# Designing a minibinder for a DUF3127 domain-containing protein

The target was a DUF3127 domain-containing protein from Bacteroidota.

Target sequence: MALELQGKFVQLLEKQTGSGKNGTWEKQDFIVETMEQYPKKVCVAAWGDKVQEIGGFRPGDVLKVSFNVESREYNGRWYTDLRAWRIAKESATQPSQSQSAGAPPASFDEIPPMGGEELNDLPF

Starting binder: SGNYRVKIRPLEPLPELARRARRSEADLRRELLALIRDLERAGMEEMEMALMVFRRAREFLRRRGLQVVESVFEGGEFTFYVRPLPPQ

Here is the predicted structure of the unmutated complex.
Amino acid sequence: MALELQGKFVQLLEKQTGSGKNGTWEKQDFIVETMEQYPKKVCVAAWGDKVQEIGGFRPGDVLKVSFNVESREYNGRWYTDLRAWRIAKESATQPSQSQSAGAPPASFDEIPPMGGEELNDLPF
Amino acid sequence: SGNYRVKIRPLEPLPELARRARRSEADLRRELLALIRDLERAGMEEMEMALMVFRRAREFLRRRGLQVVESVFEGGEFTFYVRPLPPQ
């Protein structure tokens, strides 16, 4: 099932990374506000290469997002995710040329643990 | 069922984090340690369960005035980097 929405980019949520038996993975959610009469904020998940792509967006950019919907159950609760498989930046003035040419975000790659406390390092 | 460890790394010293989150330091420390214990009991073995741990930590911390900046699962260990939520 493929669905599509159009909206304004609002913000990124935290970047999520992991490694396990099936290799490494990267995911980052982003918020889009629909442009309907009663706008709604929609949380969409970007995986893999799309994480770099969404890092290049700015608040207010108009996006057309194609996504699949998937739910999973955990501890008796159902969680629904919208997983983007295509993101097109639409321009009121200029269309975006290529998602791979977007500037990489200077984001969380160098978050040092300096100045903070690590609560799980000491006895208890 | 693998063993894993949860770390919360404040991006500011804990007293500053507590002050900006408008909580006492003792209360914040207790709540963060309780979250760590709760998450460590969840028994996460798969990417799907890791994603649920990430979501739960984000929701818990946000309700307590904290923003997760990055979440990492690696080497059997969860690490959450946190700072105060921006002022309204």

All structures and binding outcomes here were computed from modeled complexes, not measured.

## The binder's second strand and second helix

The first variant changed the binder by E40M, A42I, S71E and F73Y. In helix 1, E40 had no stable contact and A42 grazed target Y74. In strand 2, S71 formed backbone hydrogen bonds with target K15 and T17, and F73 with target T17 and S19. The model suggested lower affinity than before. No reliable pose emerged, so the cause was unclear.

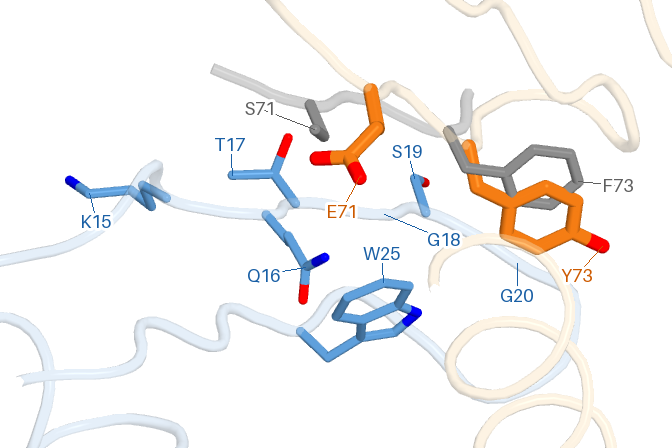
F73Y and S71E near target K15, T17 and S19, with old side chains gray, new ones orange and target residues blue. The close-ups each come from a single predicted structure, whose polar contacts are dashed; the text counts only contacts that most of the models share.

Next came R9Y, A42M, R58V and E70D. R58, in helix 2, formed salt bridges with target E14 and D29, while R9, A42 and E70 made little or no contact. The predicted outcome was a large loss of binding, with no dependable pose. Valine cannot pair with acidic residues, which may have contributed.

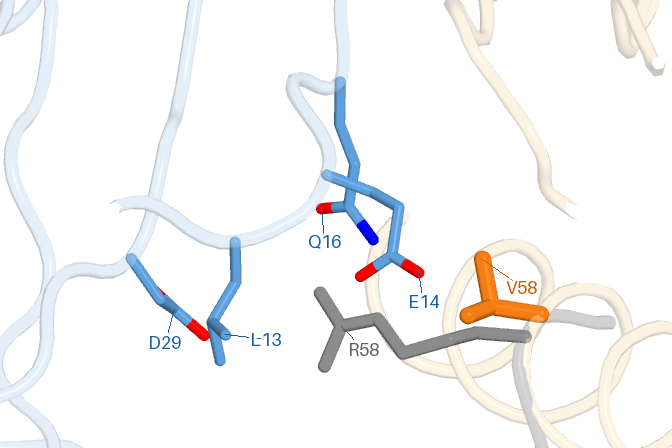
R58V near target L13, E14, Q16 and D29.

I8Y, M44I, M47A and R55V followed. I8 and M44 contributed little contact. In helix 2, M47 lay against target W25 and W47, and R55 met target Y79 and D81, close to the like-charged K27. What these changes produced in the model was much weaker binding and an uncertain pose. Shrinking M47 and R55 plausibly removed both aromatic packing and a salt bridge.

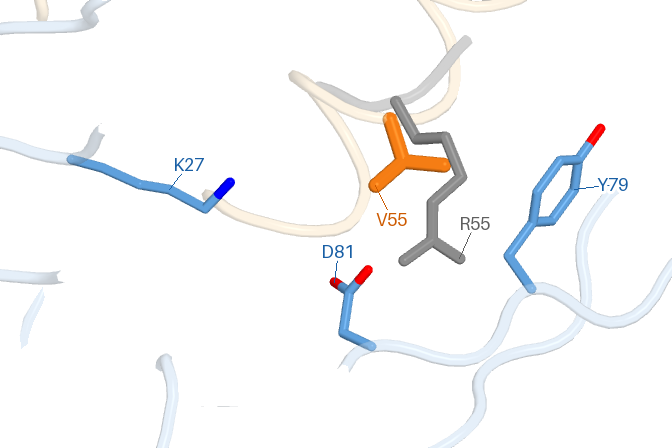
R55V near target K27, Y79 and D81.

E48A, M52H, F54N and R58Y all altered helix 2. E48 paired with target R72, M52 touched target Y74 and Y79, F54 touched target Q16 and W25, and R58 held its acidic partners. Benchmarked against the parent sequence, still the starting binder, this variant ranked far lower for predicted binding. It could not be placed reliably, perhaps because it sacrificed both charge pairs and nonpolar packing.

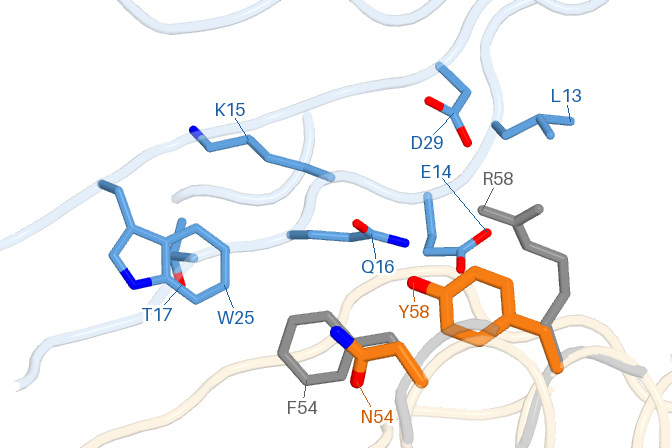
R58Y and F54N, laid onto the earlier pose, near target E14, Q16, W25 and D29.

## Around target W25 and the binder's first helix

A50V and E74S changed two lightly engaged positions: A50 in helix 2 brushed target W25, and E74 in strand 2 brushed target S19. The model suggested higher affinity, and this variant became the parent sequence. V50 now packed against the tryptophan, while S74 remained marginal. The added nonpolar contact was the likelier cause, although neither change was tested alone.

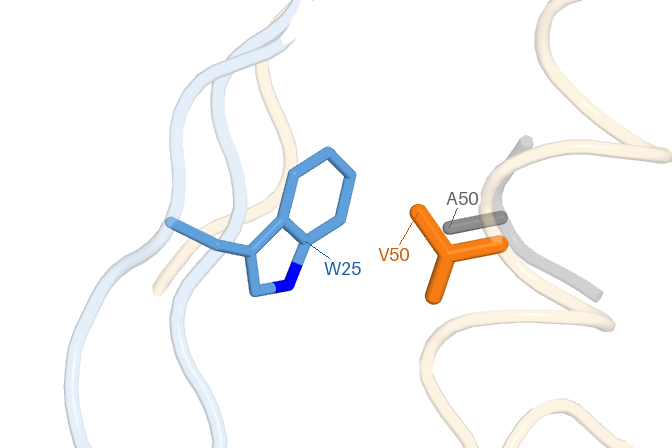
A50V beside target W25.

L33F replaced a helix 1 leucine that touched F124, the target's last residue. The outcome was a large predicted gain in binding, and the change was carried forward. F33 itself made no stable target contact, but the pose shifted. Binder L39 reached target Y74, F54 reached target T17, and V69 added a backbone hydrogen bond to target K15. Binder M49 left target Y74, and R55 left both target K27 and D81. The benefit was probably indirect, perhaps through altered packing within the binder.

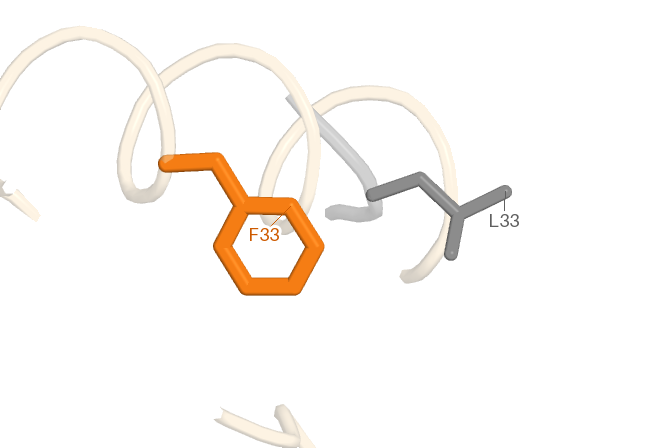
L33F, with the old binder laid onto the new pose and no target residue close enough to draw.

## Helix 2 and the strand pairing

The next variant combined E46Q, E48Y, R55A and S74I. E46 skimmed target G20 and K21, and S74 skimmed target S19. E48 paired with target R72, and R55 rested on target Y79, near the like-charged R77. What the model produced was much weaker binding, without a trustworthy pose. Losing E48's salt bridge and R55's reach were plausible causes.

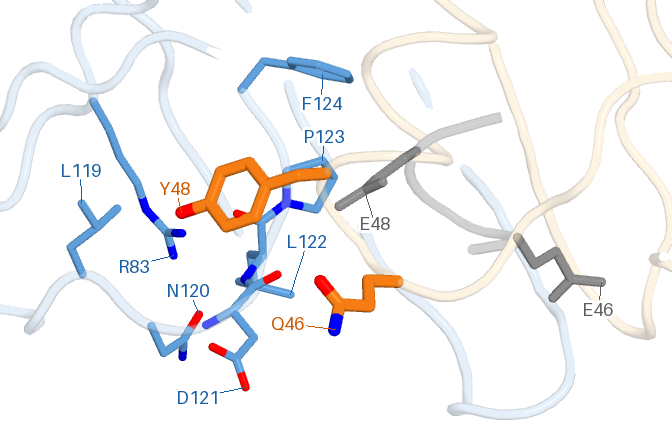
E48Y and E46Q, laid onto the earlier pose, near target R83 and L119 through F124.

M44S, E46L, V50L and F73Y came next. Loop residue M44 packed against target Y74, E46 was peripheral, V50 met target W25, and F73 paired with the target backbone. Against the parent sequence, predicted binding ranked far lower. S44 and L46 made no lasting contact, and L50 only grazed the tryptophan. The shifted pose restored R55's salt bridge to target D81 but lost the three contacts gained with L33F, which may have mattered more.

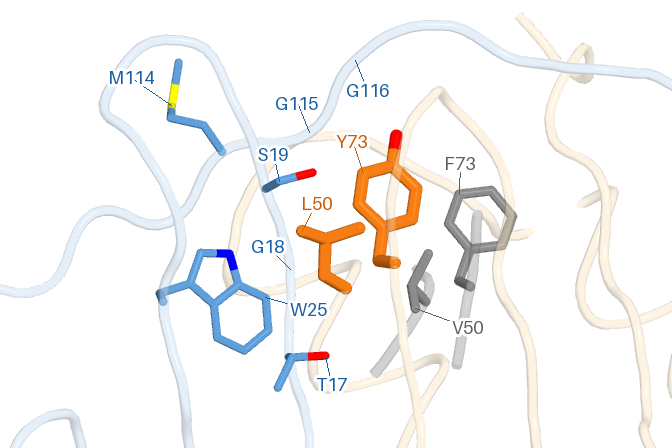
F73Y and V50L near target T17, S19 and W25, with the old binder laid onto the new pose.

F73Y was then tested alone, at the residue whose backbone bonded to target T17 and S19. The model suggested much lower affinity. Those bonds survived, but the pose moved and binder S71 lost a hydrogen bond to target E14. The contacts hardly explained so large a drop, though the added hydroxyl may have been difficult to accommodate. This change could also have hurt both earlier variants containing it.

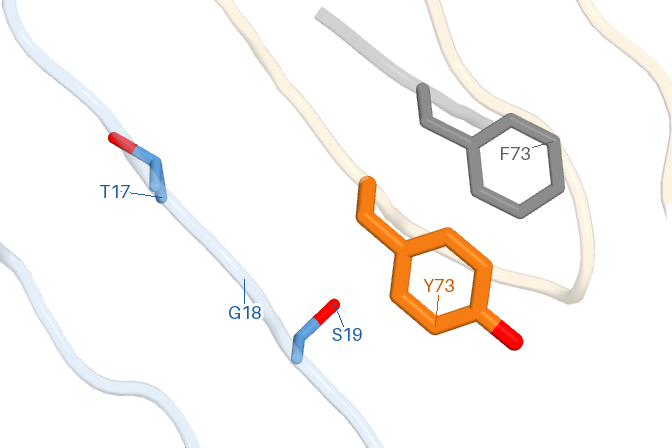
F73Y near target T17, G18 and S19, with the old binder laid onto the new pose.

## Helix 1 and the target's E14 to T17 stretch

A18R changed a helix 1 residue with no regular target contact. The predicted outcome was no real change in binding, and the parent sequence was kept. R18 made no regular contact either, so its extra length and charge apparently mattered little.

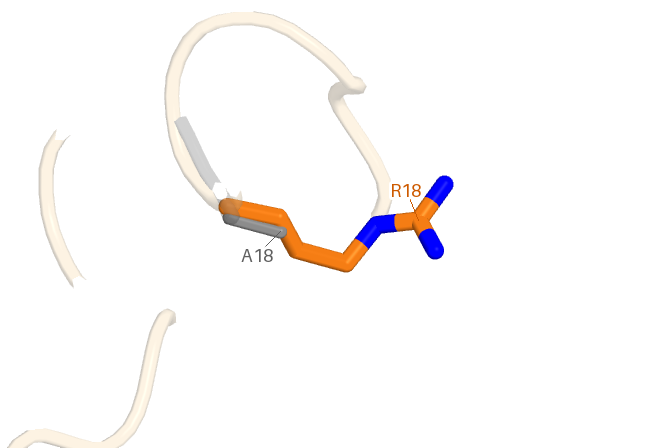
A18R, with the old binder laid onto the new pose and no target residue within drawing range.

R58A and S71K changed two partners of target E14: R58 formed a salt bridge with it, and S71 a hydrogen bond alongside its backbone pairing. What the pair produced was much weaker predicted binding and no convincing pose. Lysine apparently could not replace the lost arginine from this position, and may have crowded the paired strands.

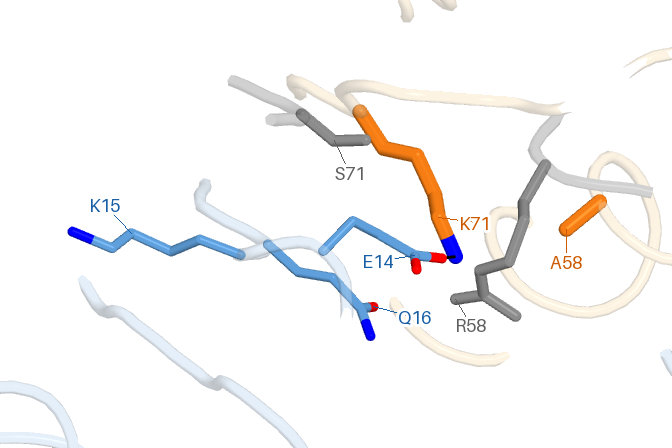
S71K and R58A near target E14, K15 and Q16.

F54Q replaced the helix 2 ring lying against target Q16 and T17. Benchmarked against the parent sequence, it ranked lower for predicted binding. Q54 formed hydrogen bonds to target Q16 and the T17 backbone, while binder L51 traded target W25 for Q16 and K27. Polar groups give up bonds to water when buried, so the new bonds probably did not repay the lost hydrophobic packing.

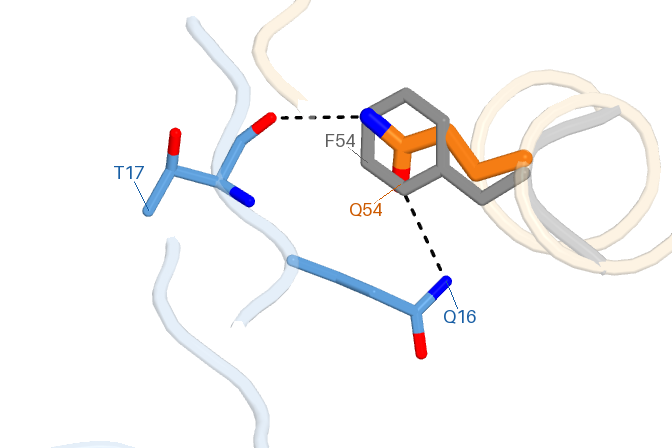
F54Q near target Q16 and T17, with the old binder laid onto the new pose.

S71D changed the serine that bonded to target E14 and to the K15 and T17 backbone. The model suggested reduced affinity. D71 kept the backbone bonds and touched target Q16, but put a negative charge beside target E14. Repulsion was a likely cause, and in the shifted pose binder F54 also left target T17.

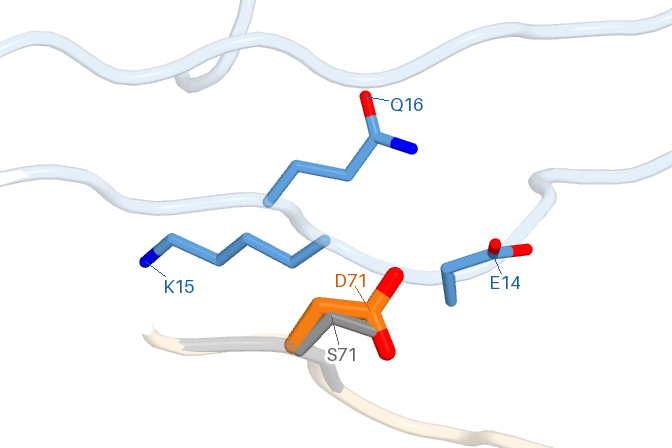
S71D near target E14, K15 and Q16.

## The contact face of helix 2

V50I, F54M, R55H and R58H changed residues touching target W25, Q16 and T17, Y79, and E14, respectively. The outcome was a predicted loss of binding. I50 still met target W25, and M54 touched target Q16 and W25. H55 exchanged target Y79 for F124, and H58 offered target E14 only a hydrogen bond. Histidine, shorter and usually uncharged, was probably a poor substitute for arginine.

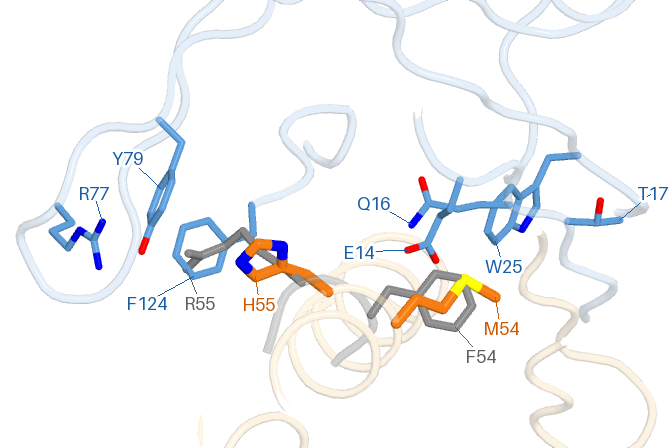
F54M and R55H near target Q16, W25, Y79 and F124.

V50Y and R55V altered the residues resting on target W25 and Y79. What they produced in the model was much weaker binding, with no credible pose. Tyrosine may have been too bulky beside the tryptophan, or valine too short to reach target Y79.

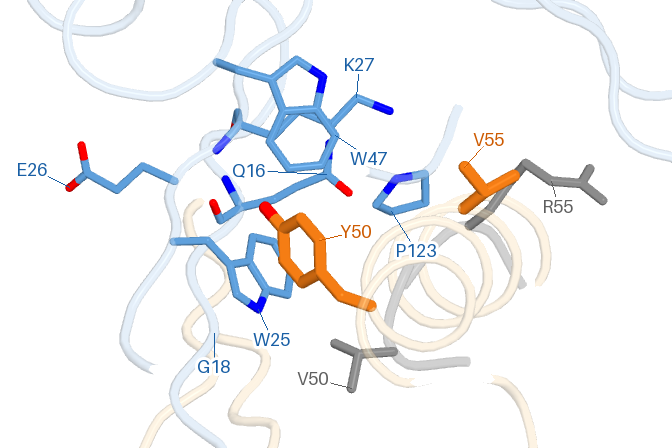
V50Y and R55V, laid onto the earlier pose, near target Q16, W25, K27 and W47.

## Strand 2 side chains

I8L, V68A, E70L and S71A came together. I8, in strand 1, had no stable contact. V68 touched target E14, E70 touched target K15, and S71 made its side-chain and backbone hydrogen bonds. The variant ranked higher for predicted binding and became the parent sequence. A68 and L70 kept their partners, and A71 kept only the backbone bonds. Binder R55 and R58 regained salt bridges to target D81 and D29, respectively, although F54 left target T17. Smaller side chains may have let the binder settle better, but no single change could be credited.

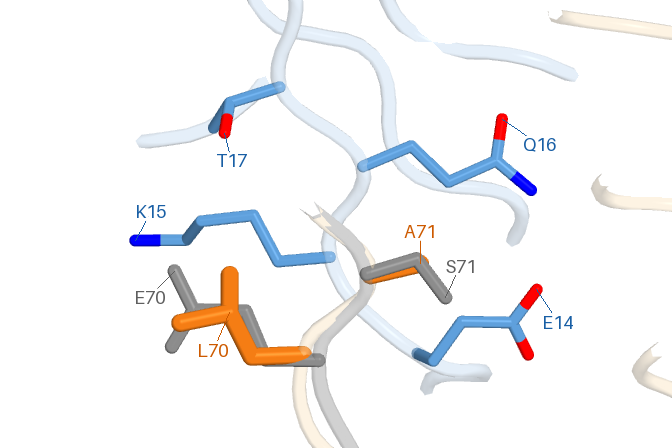
S71A and E70L near target E14 through T17.

R55F and A71Q changed the arginine contacting target Y79 and D81 and the alanine paired with the target backbone. The model suggested much lower affinity, so both were discarded. In a shifted pose, F55 kept the tyrosine contact without the salt bridge, and Q71 pressed against target E14 and Q16, hydrogen-bonding to the latter. Lost charge pairing, crowding or both could have been responsible.

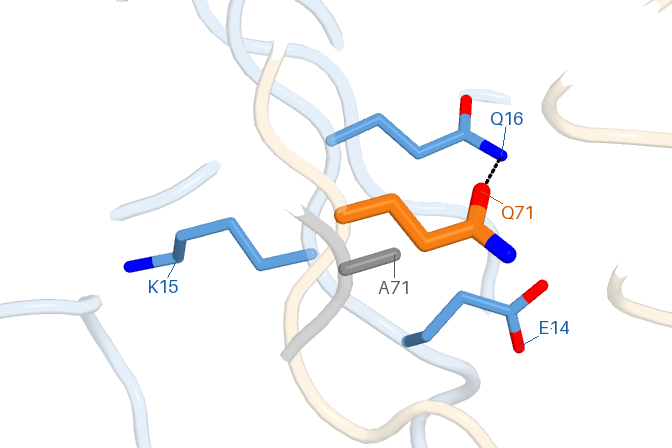
A71Q near target E14, K15 and Q16, with the old binder laid onto the new pose.

## What the target wants from a binder

The best design carried I8L, L33F, A50V, V68A, E70L, S71A and E74S. Its predicted binding was far better than the starting binder's, with a confidently modeled interface.

Final binder: SGNYRVKLRPLEPLPELARRARRSEADLRRELFALIRDLERAGMEEMEMVLMVFRRAREFLRRRGLQAVLAVFSGGEFTFYVRPLPPQ

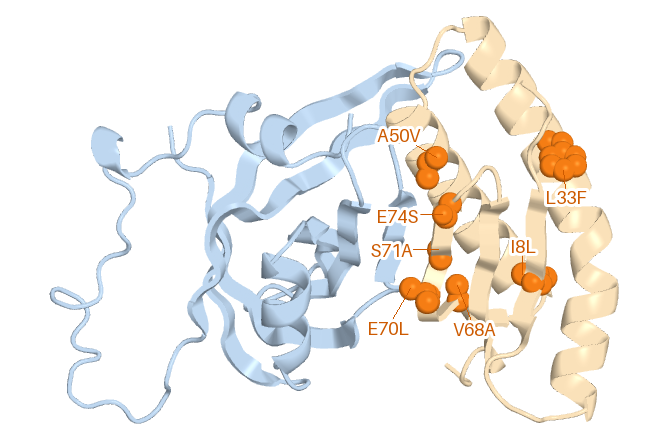
The final complex, with the target pale blue, the binder pale orange and changed side chains as orange spheres.

The predictions favored a nonpolar face against the target's aromatic residues: binder M47, V50, L51 and F54 around target W25 and W47, and binder L35, L39 and M52 around target Y74 and Y79. Complementary charges accompanied it, with binder E48 meeting target R72, R55 meeting target D81, and R58 meeting target E14 and D29. Every variant replacing these charges fared worse, though always with other changes present.

Along the target's K15 to S19 strand, the predictions favored backbone pairing through binder V69, A71 and F73, with a small, neutral side chain at 71. Phenylalanine at binder position 33 helped without steadily touching the target. They disfavored tyrosine at binder position 73, glutamine at 54 and aspartate at 71, each tested alone, and less certainly anything larger than valine at 50 or long at 71.